# Reshaping a minibinder against type III pantothenate kinase

A charged aspartate, lying beside the leucines and aromatic rings of a largely helical surface, was the most distinctive residue of this site. The target was a bacterial type III pantothenate kinase, and the binder was a helical miniprotein of 70 residues. All structures and binding outcomes here were computed, and none was tested by experiment.

Target sequence: MCFKYFEITPLVVGPGIKTGLNLQVDNPREVGADRIVNAVAVIEEYGVPAIIVDFGTATTFCYIDEKSRYHGGAIAPGIMISTEALYNRAAKLPRVDITEAPKVIGKSTVTSMQAGIYYGFIGQFEGIVKAMKEQTNAEPMIVATGGLARLISGKSEITDIVDPFLTLKGLRILYERNQ

Starting binder: DHWVDGLTPEEAKQTMRELLVFVKNTDLIYRDKLIASLEHALKSDDPKAALRENVRKIRASMWFTALLNQ

Computed backbone of the complex, before any changes:
């Protein structure tokens, strides 16, 4: 199967991947691969300064300044983990679909949960981005990615770009740079 | 990549369905993102271009997966 489609040769795996990314953090070795890959993609595809918001397993916020330097950011629980904690840890709460809620005041258990998730994660997204803009005193482009990015950030006025394939674009860029 | 040039658009769609099965059954970094990318690509107006893009993405994932496993 894979030989037919990929023309795969054994890759030479040397010390470290050349990312071209300037990491301005306390311990560069601990920066997660997803955050590095996303940063590479944003710099190449969209430019700087930027805040990258990734609605993945965790919800991550990364700041890249006007000189393309990676400064770190914030890590929060992902929407799926948070939702699972809610129904696994609370008595009488059912599993619910993660969806847009028409009203913030739900009149049933299901609609109350859906509203809290939907409006709560929008609020977290907007609140953290606002705080990062204040800390940096910058006007970065806001780029959102991850499977739930369109749902949470797509209708927010602060979002400049929703790119669901940002991480894969970054991975492809790194692959091509290291050949 | 040259092999994609010889496909009809319908053959490209069928190849993407086969790649979807492969990705679902392979331990690849960003596997869920690759699945979503292929599912999106199956709705594309240009299946051959979508196939080329997804082959590149899968190849990159296989490379990075191998790197992480050393």
């Amino acid at each position: 199967m894979c030989f037919k489609y990929f023309e795969i040769t054994p890759l030479v795996v040397g010390p470290g991947i050349k990312t071209g990314l300037n990491l301005q953090v306390d311990n560069p070795r601990e920066v997660g691969a997803d955050r590095i890959v996303n940063a590479v993609a944003v710099i190449e595809e969209y430019g700087v300064p930027a805040i990258i918001v990734d609605f993945g397993t965790a919800t991550t916020f990364c700041y890249i300044d006007e000189k393309s330097r990676y400064h770190g950011g914030a890590i929060a629980p992902g929407i799926m983990i948070s939702t699972e904690a809610l129904y696994n840890r609370a008595a009488k709460l059912p599993r619910v679909d993660i969806t847009e809620a028409p009203k913030v005041i739900g009149k049933s258990t299901v609609t109350s949960m859906q509203a809290g998730i939907y409006y709560g994660f929008i609020g977290q997204f907007e609140g953290i981005v606002k705080a990062m803009k204040e800390q940096t005193n910058a006007e970065p482009m806001i780029v959102a990615t991850g499977g739930l990015a369109r749902l949470i950030s797509g209708k927010s006025e602060i979002t400049d770009i929703v790119d669901p394939f940002l991480t894969l674009k970054g991975l492809r860029i790194l692959y091509e740079r290291n050949q | 990549d040259h092999w994609v040039d010889g496909l009809t658009p319908e053959e490209a769609k069928q190849t993407m369905r086969e790649l979807l099965v492969f990705v679902k059954n392979t331990d690849l970094i960003y596997r869920d993102k690759l699945i979503a990318s292929l599912e999106h690509a199956l709705k594309s107006d240009d299946p051959k271009a979508a196939l080329r893009e997804n082959v590149r993405k899968i190849r990159a994932s296989m490379w990075f997966t191998a790197l992480l496993n050393q």

In the starting model, the binder's first two helices lay against the target's Tyr5 and Phe6. A loop reached the aspartate, Asp34, the third helix met the target's Phe165, Thr167 and Leu168, and the fourth ran past its Leu171, Arg172 and Tyr175. Each mutant was made from the best design so far, called the template, and compared with it.

## Valine in place of Ile58

The binder's Ile58, in the fourth helix, rested against the target's Phe6. With valine in its place, the mutant was predicted to bind about as tightly as the template, which was kept. The shorter side chain made no steady target contact. Other binder residues also covered Phe6, which may explain why the loss mattered little.

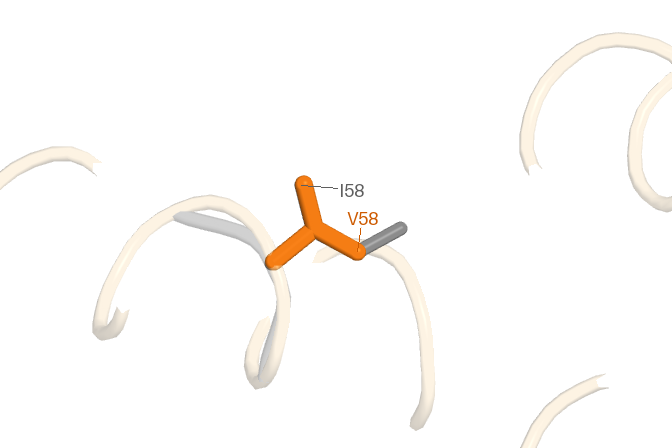
Valine in place of Ile58, with no target residue near enough to draw; in the close-ups, old side chains are gray, new ones orange and target residues blue. Each close-up shows one of several predicted models, with close polar atoms joined by dashes; the text counts only contacts that most of the models share.

## Isoleucine in place of Leu67

Near the binder's C terminus, Leu67 touched Val13 in a target loop. Incorporating isoleucine was expected to reduce affinity sharply, and it was not adopted. The mutant could not be placed confidently on the target. Since the two side chains are the same size, shape was the likely issue: isoleucine branches at the beta carbon, close to the backbone, and is less comfortable in a helix.

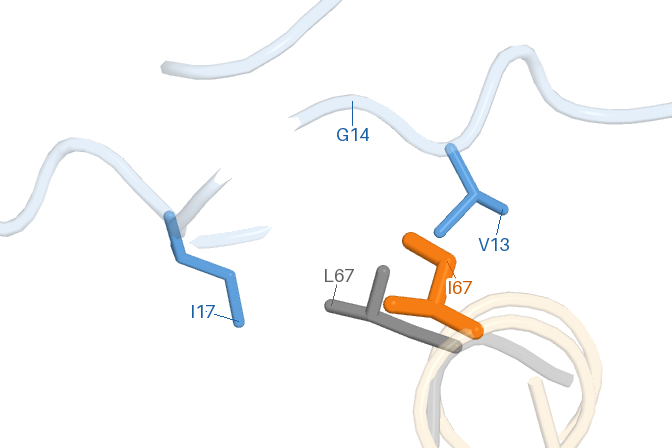
Isoleucine in place of Leu67, beside the target's Val13, Gly14 and Ile17.

## Methionine in place of Leu19

Leu19, in the binder's second helix, leaned on the target's Phe6. Methionine there likely tied with the template on binding and was not taken up. It reached the same ring, so one flexible hydrophobic side chain apparently stood in for another.

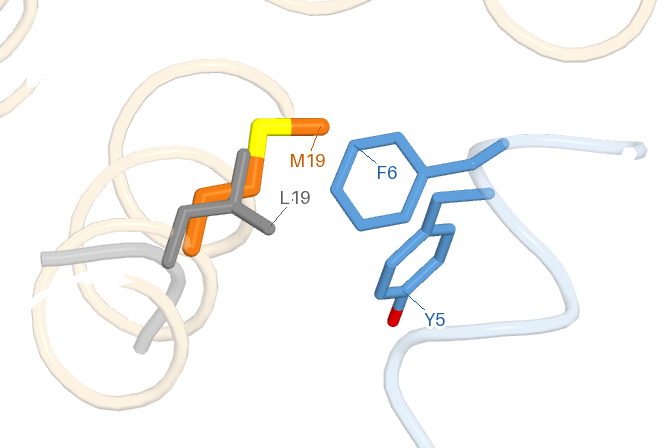
Methionine in place of Leu19, with the target's Tyr5 and Phe6.

## Valine in place of Leu67

The binder's Leu67, the partner of the target's Val13, was next shortened to valine. This replacement was predicted to be detrimental to binding, and leucine stayed. Again no reliable pose emerged. Valine shares isoleucine's beta branch, which supported the idea that branching was unwelcome here, though it did not explain why valine cost less.

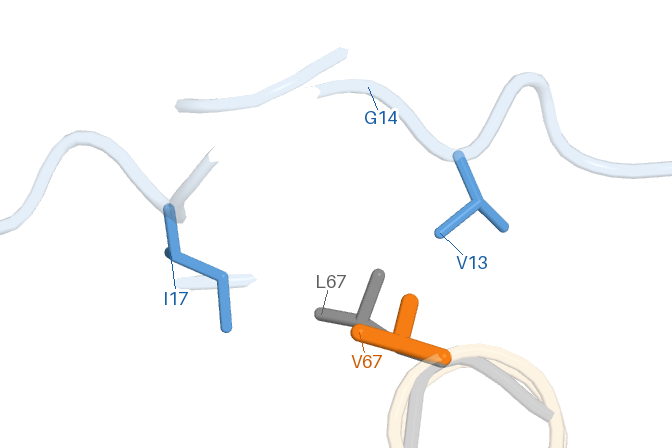
Valine in place of Leu67, near the target's Val13, Gly14 and Ile17.

## Tryptophan in place of Arg59

Arg59, in the binder's fourth helix, hydrogen-bonded to the backbone of the target's Phe6 and lay against that residue and Tyr175. Tryptophan in its place was expected to weaken the complex and was set aside. The binding arrangement became uncertain. A rigid indole probably could not reproduce arginine's combination of a long, flexible stem and a hydrogen-bonding tip.

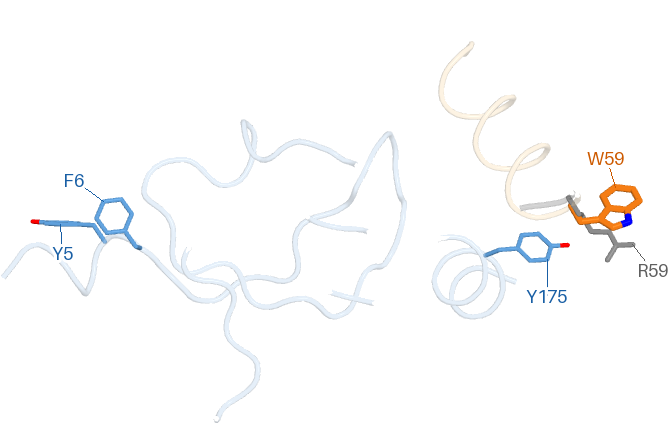
Tryptophan in place of Arg59, with the target's Tyr5, Phe6 and Tyr175.

## Arginine in place of Tyr30

From a binder loop, Tyr30 hydrogen-bonded to the target's Asp34 while nestling against it, Thr167 and Leu171. With arginine there, predicted binding was far weaker, so tyrosine remained. The mutant had no dependable pose. Arginine could in principle pair with the aspartate, but the spot seemed to need a flat ring against its nonpolar neighbors as well as a hydrogen-bond donor.

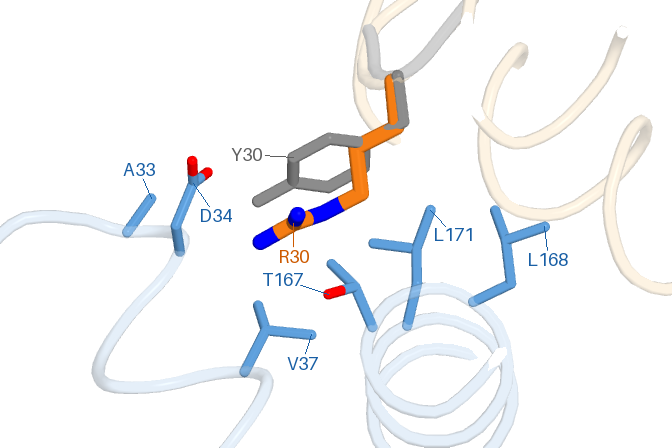
Arginine in place of Tyr30, among target residues including Asp34, Thr167 and Leu171.

## Aspartate in place of Trp3

Trp3, in the binder's first helix, lay against the target's Tyr5. Introducing aspartate left predicted affinity essentially unaltered, and the template stood. The small, charged side chain had no lasting contact with the target, suggesting that the aromatic pairing had contributed little.

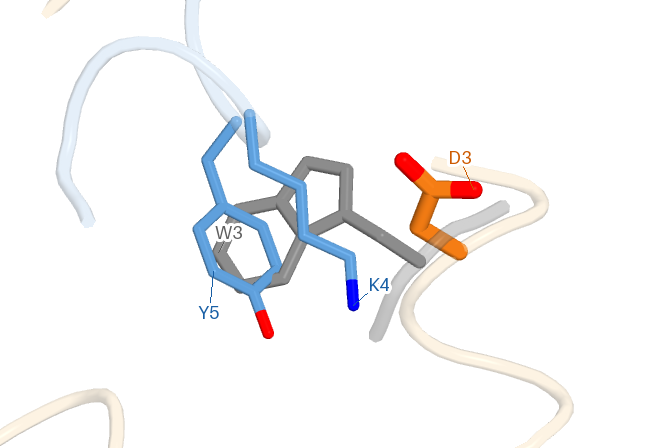
Aspartate in place of Trp3, with the target's Lys4 and Tyr5.

## Phenylalanine in place of Trp3

The same binder tryptophan, with its contact to the target's Tyr5, was then exchanged for phenylalanine. The comparison with the template was a predicted tie, and tryptophan stayed. The new ring still met Tyr5. Keeping that contact did no better than losing it, so the position appeared permissive.

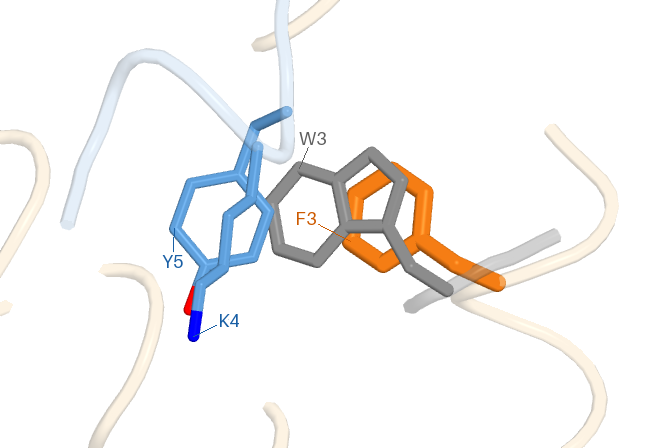
Phenylalanine in place of Trp3, beside the target's Lys4 and Tyr5.

## Isoleucine in place of Phe64

Phe64, in the binder's fourth helix, bridged the target's Ile17 and Leu171. Isoleucine was predicted to be highly detrimental and was dropped. No convincing complex was obtained. Hydrophobicity alone seemed insufficient: a shorter, branched side chain probably could not span the space filled by the ring.

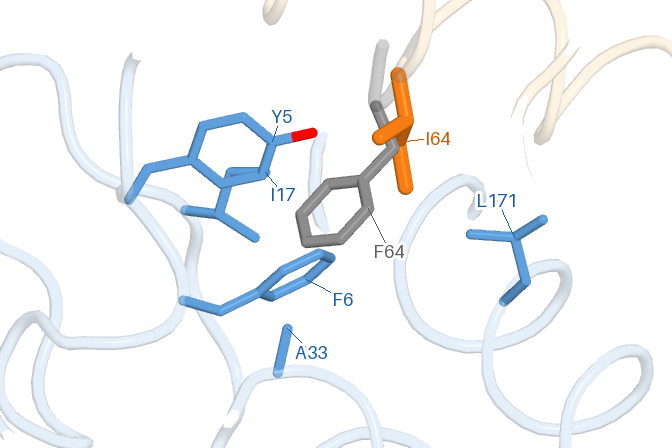
Isoleucine in place of Phe64, with target residues including Ile17, Ala33 and Leu171.

## Lysine in place of Arg56

The binder's Arg56, also in the fourth helix, lay alongside the target's Arg172, pairing like charges. Lysine was expected to strengthen the complex, and this mutant became the template. Lys56 touched the same arginine, so the contacts did not explain the gain. Perhaps the slimmer side chain held its charge away from its neighbor more easily.

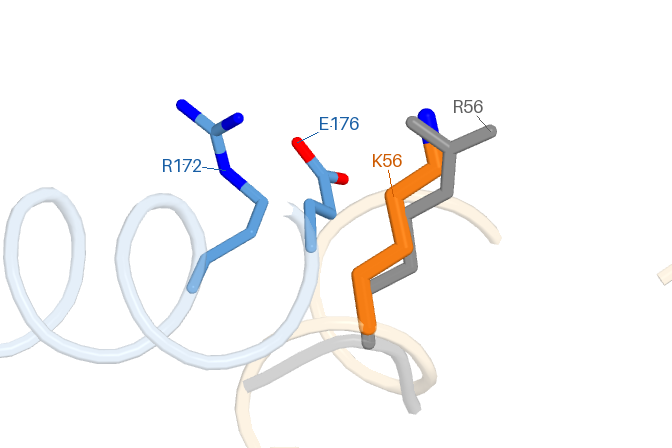
Lysine in place of Arg56, with the target's Arg172 and Glu176.

## Lysine in place of Asp45

Asp45 sat in a binder loop without any steady target contact. After its replacement by lysine, the mutant was predicted to bind much as the template did, and it was not retained. Lys45 also stayed clear of the target, while the binder's Phe64 lost a contact with the target's Ala33. The reversed charge was presumably too far from the interface to matter.

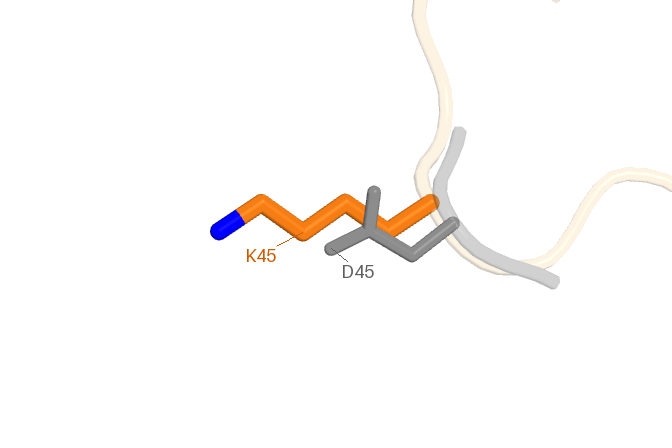
Lysine in place of Asp45, with no target residue close enough to appear.

## Phenylalanine in place of Trp63

In the template, Trp63 of the binder's fourth helix spread across the target's Leu11, Leu174, Tyr175 and Asn178. Phenylalanine made little difference to computed affinity and was not carried forward. It kept only the Tyr175 contact, but the binder's Phe64 gained the target's Leu174 and Tyr175 while leaving Ala33. That repacking may have offset the smaller ring.

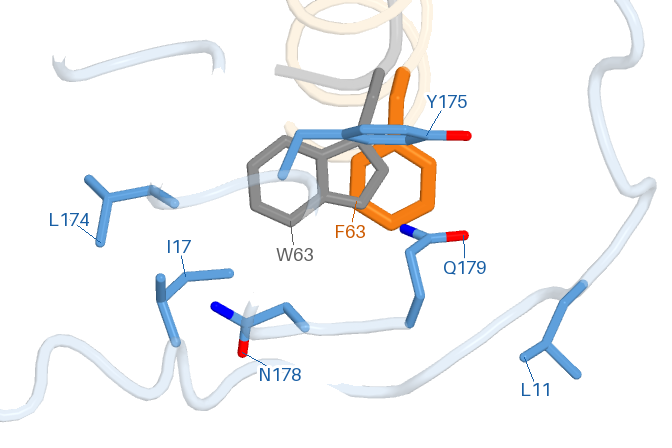
Phenylalanine in place of Trp63, with target residues including Leu11, Leu174, Tyr175 and Asn178.

## Tyrosine in place of Trp63

Tyrosine was then put in place of the binder's Trp63, whose indole covered that same target patch from Leu11 to Asn178. The mutant likely beat the template on binding and succeeded it. Like phenylalanine, Tyr63 touched only the target's Tyr175, and the binder's Phe64 changed partners in the same way. This time, however, the binder's Ile29 also reached the target's Leu171.

The advantage over phenylalanine had to trace to the hydroxyl, yet no hydrogen bond from it to the target appeared. It may have made the ring's edge more comfortable in water or subtly shifted the packing.

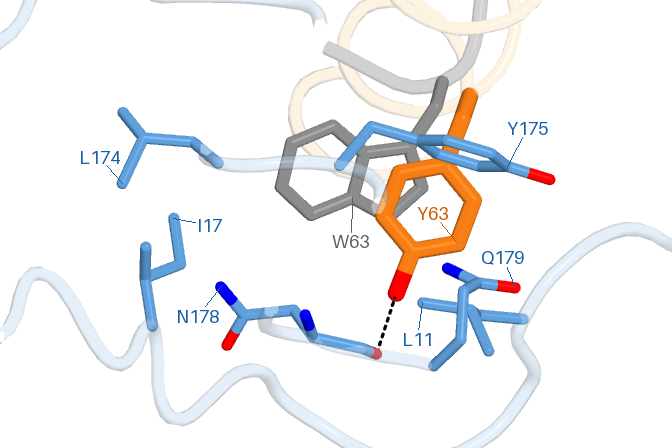
Tyrosine in place of Trp63, near target residues including Leu11, Leu174, Tyr175 and Asn178.

## Valine in place of Ala60

Ala60, in the binder's fourth helix, fitted against the target's Leu171 and Tyr175. Valine was predicted to harm binding severely, so alanine was kept. The mutant found no well-defined position on the target. The helices probably approached too closely here to admit the extra methyl groups.

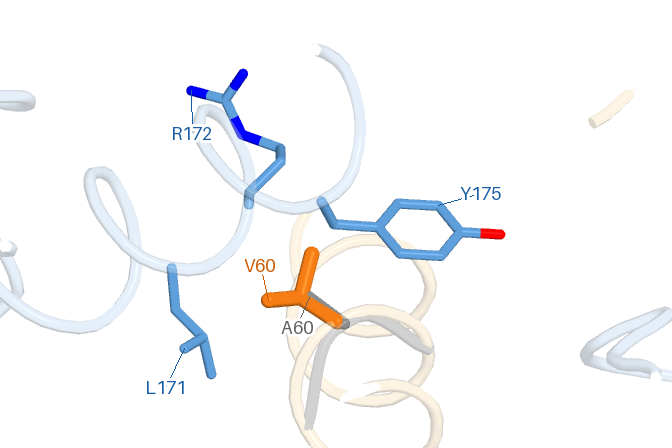
Valine in place of Ala60, with the target's Leu171, Arg172 and Tyr175.

## Phenylalanine in place of Ser61

The neighboring binder residue, Ser61, only grazed the target's Leu171. Phenylalanine there was expected to weaken the complex greatly and was discarded. Its pose could not be trusted. Serine's light contact evidently did not signal spare room, and the ring may have crowded either the target or the binder's own core.

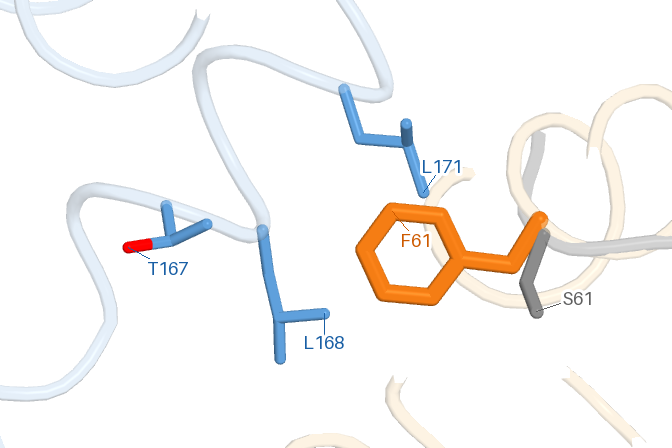
Phenylalanine in place of Ser61, with the target's Thr167, Leu168 and Leu171.

## Phenylalanine in place of Lys57

Lys57, a turn earlier in that binder helix, lay on the target's Leu168. With phenylalanine in its place, the binder was predicted to hold the target far more tightly, and this became the template. The ring kept Leu168 and added the target's Lys169 and Arg172. It probably covered the leucine and the aliphatic stems of those basic residues, while also removing a positive charge from an already positive neighborhood.

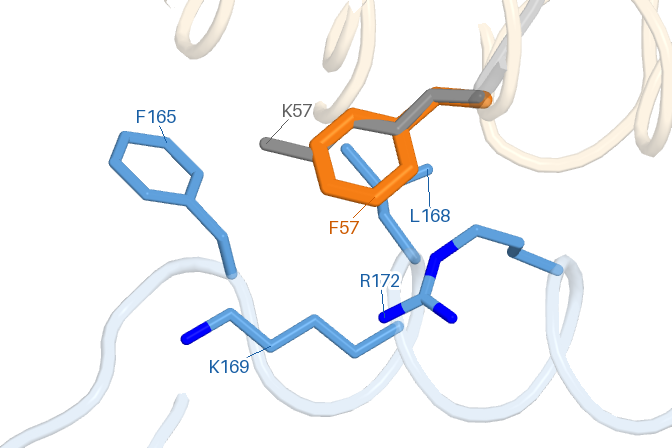
Phenylalanine in place of Lys57, with the target's Phe165, Leu168, Lys169 and Arg172.

## Glutamine in place of Leu19

By this stage, the binder's Leu19 touched both Tyr5 and Phe6 of the target. Glutamine left predicted affinity about the same, and leucine was retained. Gln19 made no persistent target contact, and the binder's Phe57 lost touch with the target's Arg172. Together with the methionine result, this suggested that position 19 carried little of the interface.

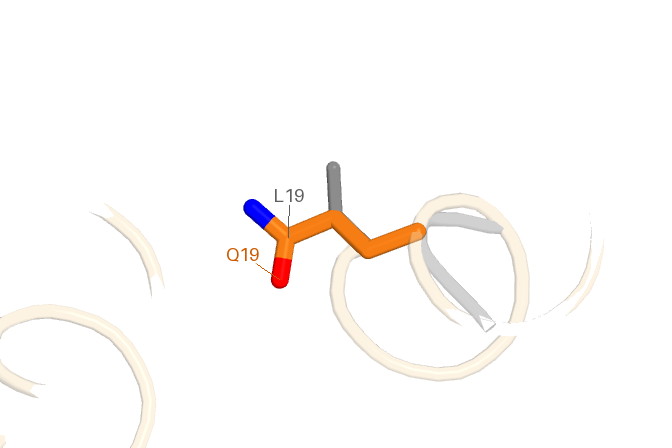
Glutamine in place of Leu19, with no target residue within drawing range.

## The final design and the target's preferences

The best design carried lysine in place of Arg56, phenylalanine in place of Lys57 and tyrosine in place of Trp63, all in the fourth helix. Its modelled interface was confident, and its predicted binding was far better than that of the starting binder.

Final binder: DHWVDGLTPEEAKQTMRELLVFVKNTDLIYRDKLIASLEHALKSDDPKAALRENVKFIRASMYFTALLNQ

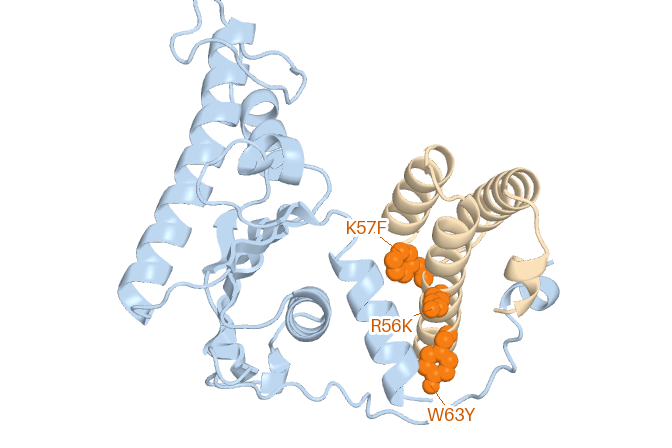
The final complex, with the target pale blue, the binder pale orange and side chains that differ from the start shown as orange spheres.

The predictions favored a binder whose fourth helix fitted closely along the target's surface from Leu168 to Tyr175. They called for phenylalanine at binder position 57, over the target's Leu168, Lys169 and Arg172, and another at 64, against its Ile17 and Leu171. Tyrosine was preferred at 63 beside the target's Tyr175, and lysine over arginine at 56. The binder's Tyr30 and Arg59, which combined packing with hydrogen bonds to the target's Asp34 and Phe6 backbone respectively, were worth preserving.

The models disfavored added bulk at the binder's Ala60 and Ser61, beta-branched replacements for its Leu67 or Phe64, arginine at 30 and tryptophan at 59. Binder positions 3, 19, 45 and 58 tolerated the replacements tried but gained nothing from them. Overall, the predictions favored aromatic rings where the target offered a surface to cover, and small side chains where the helices came close.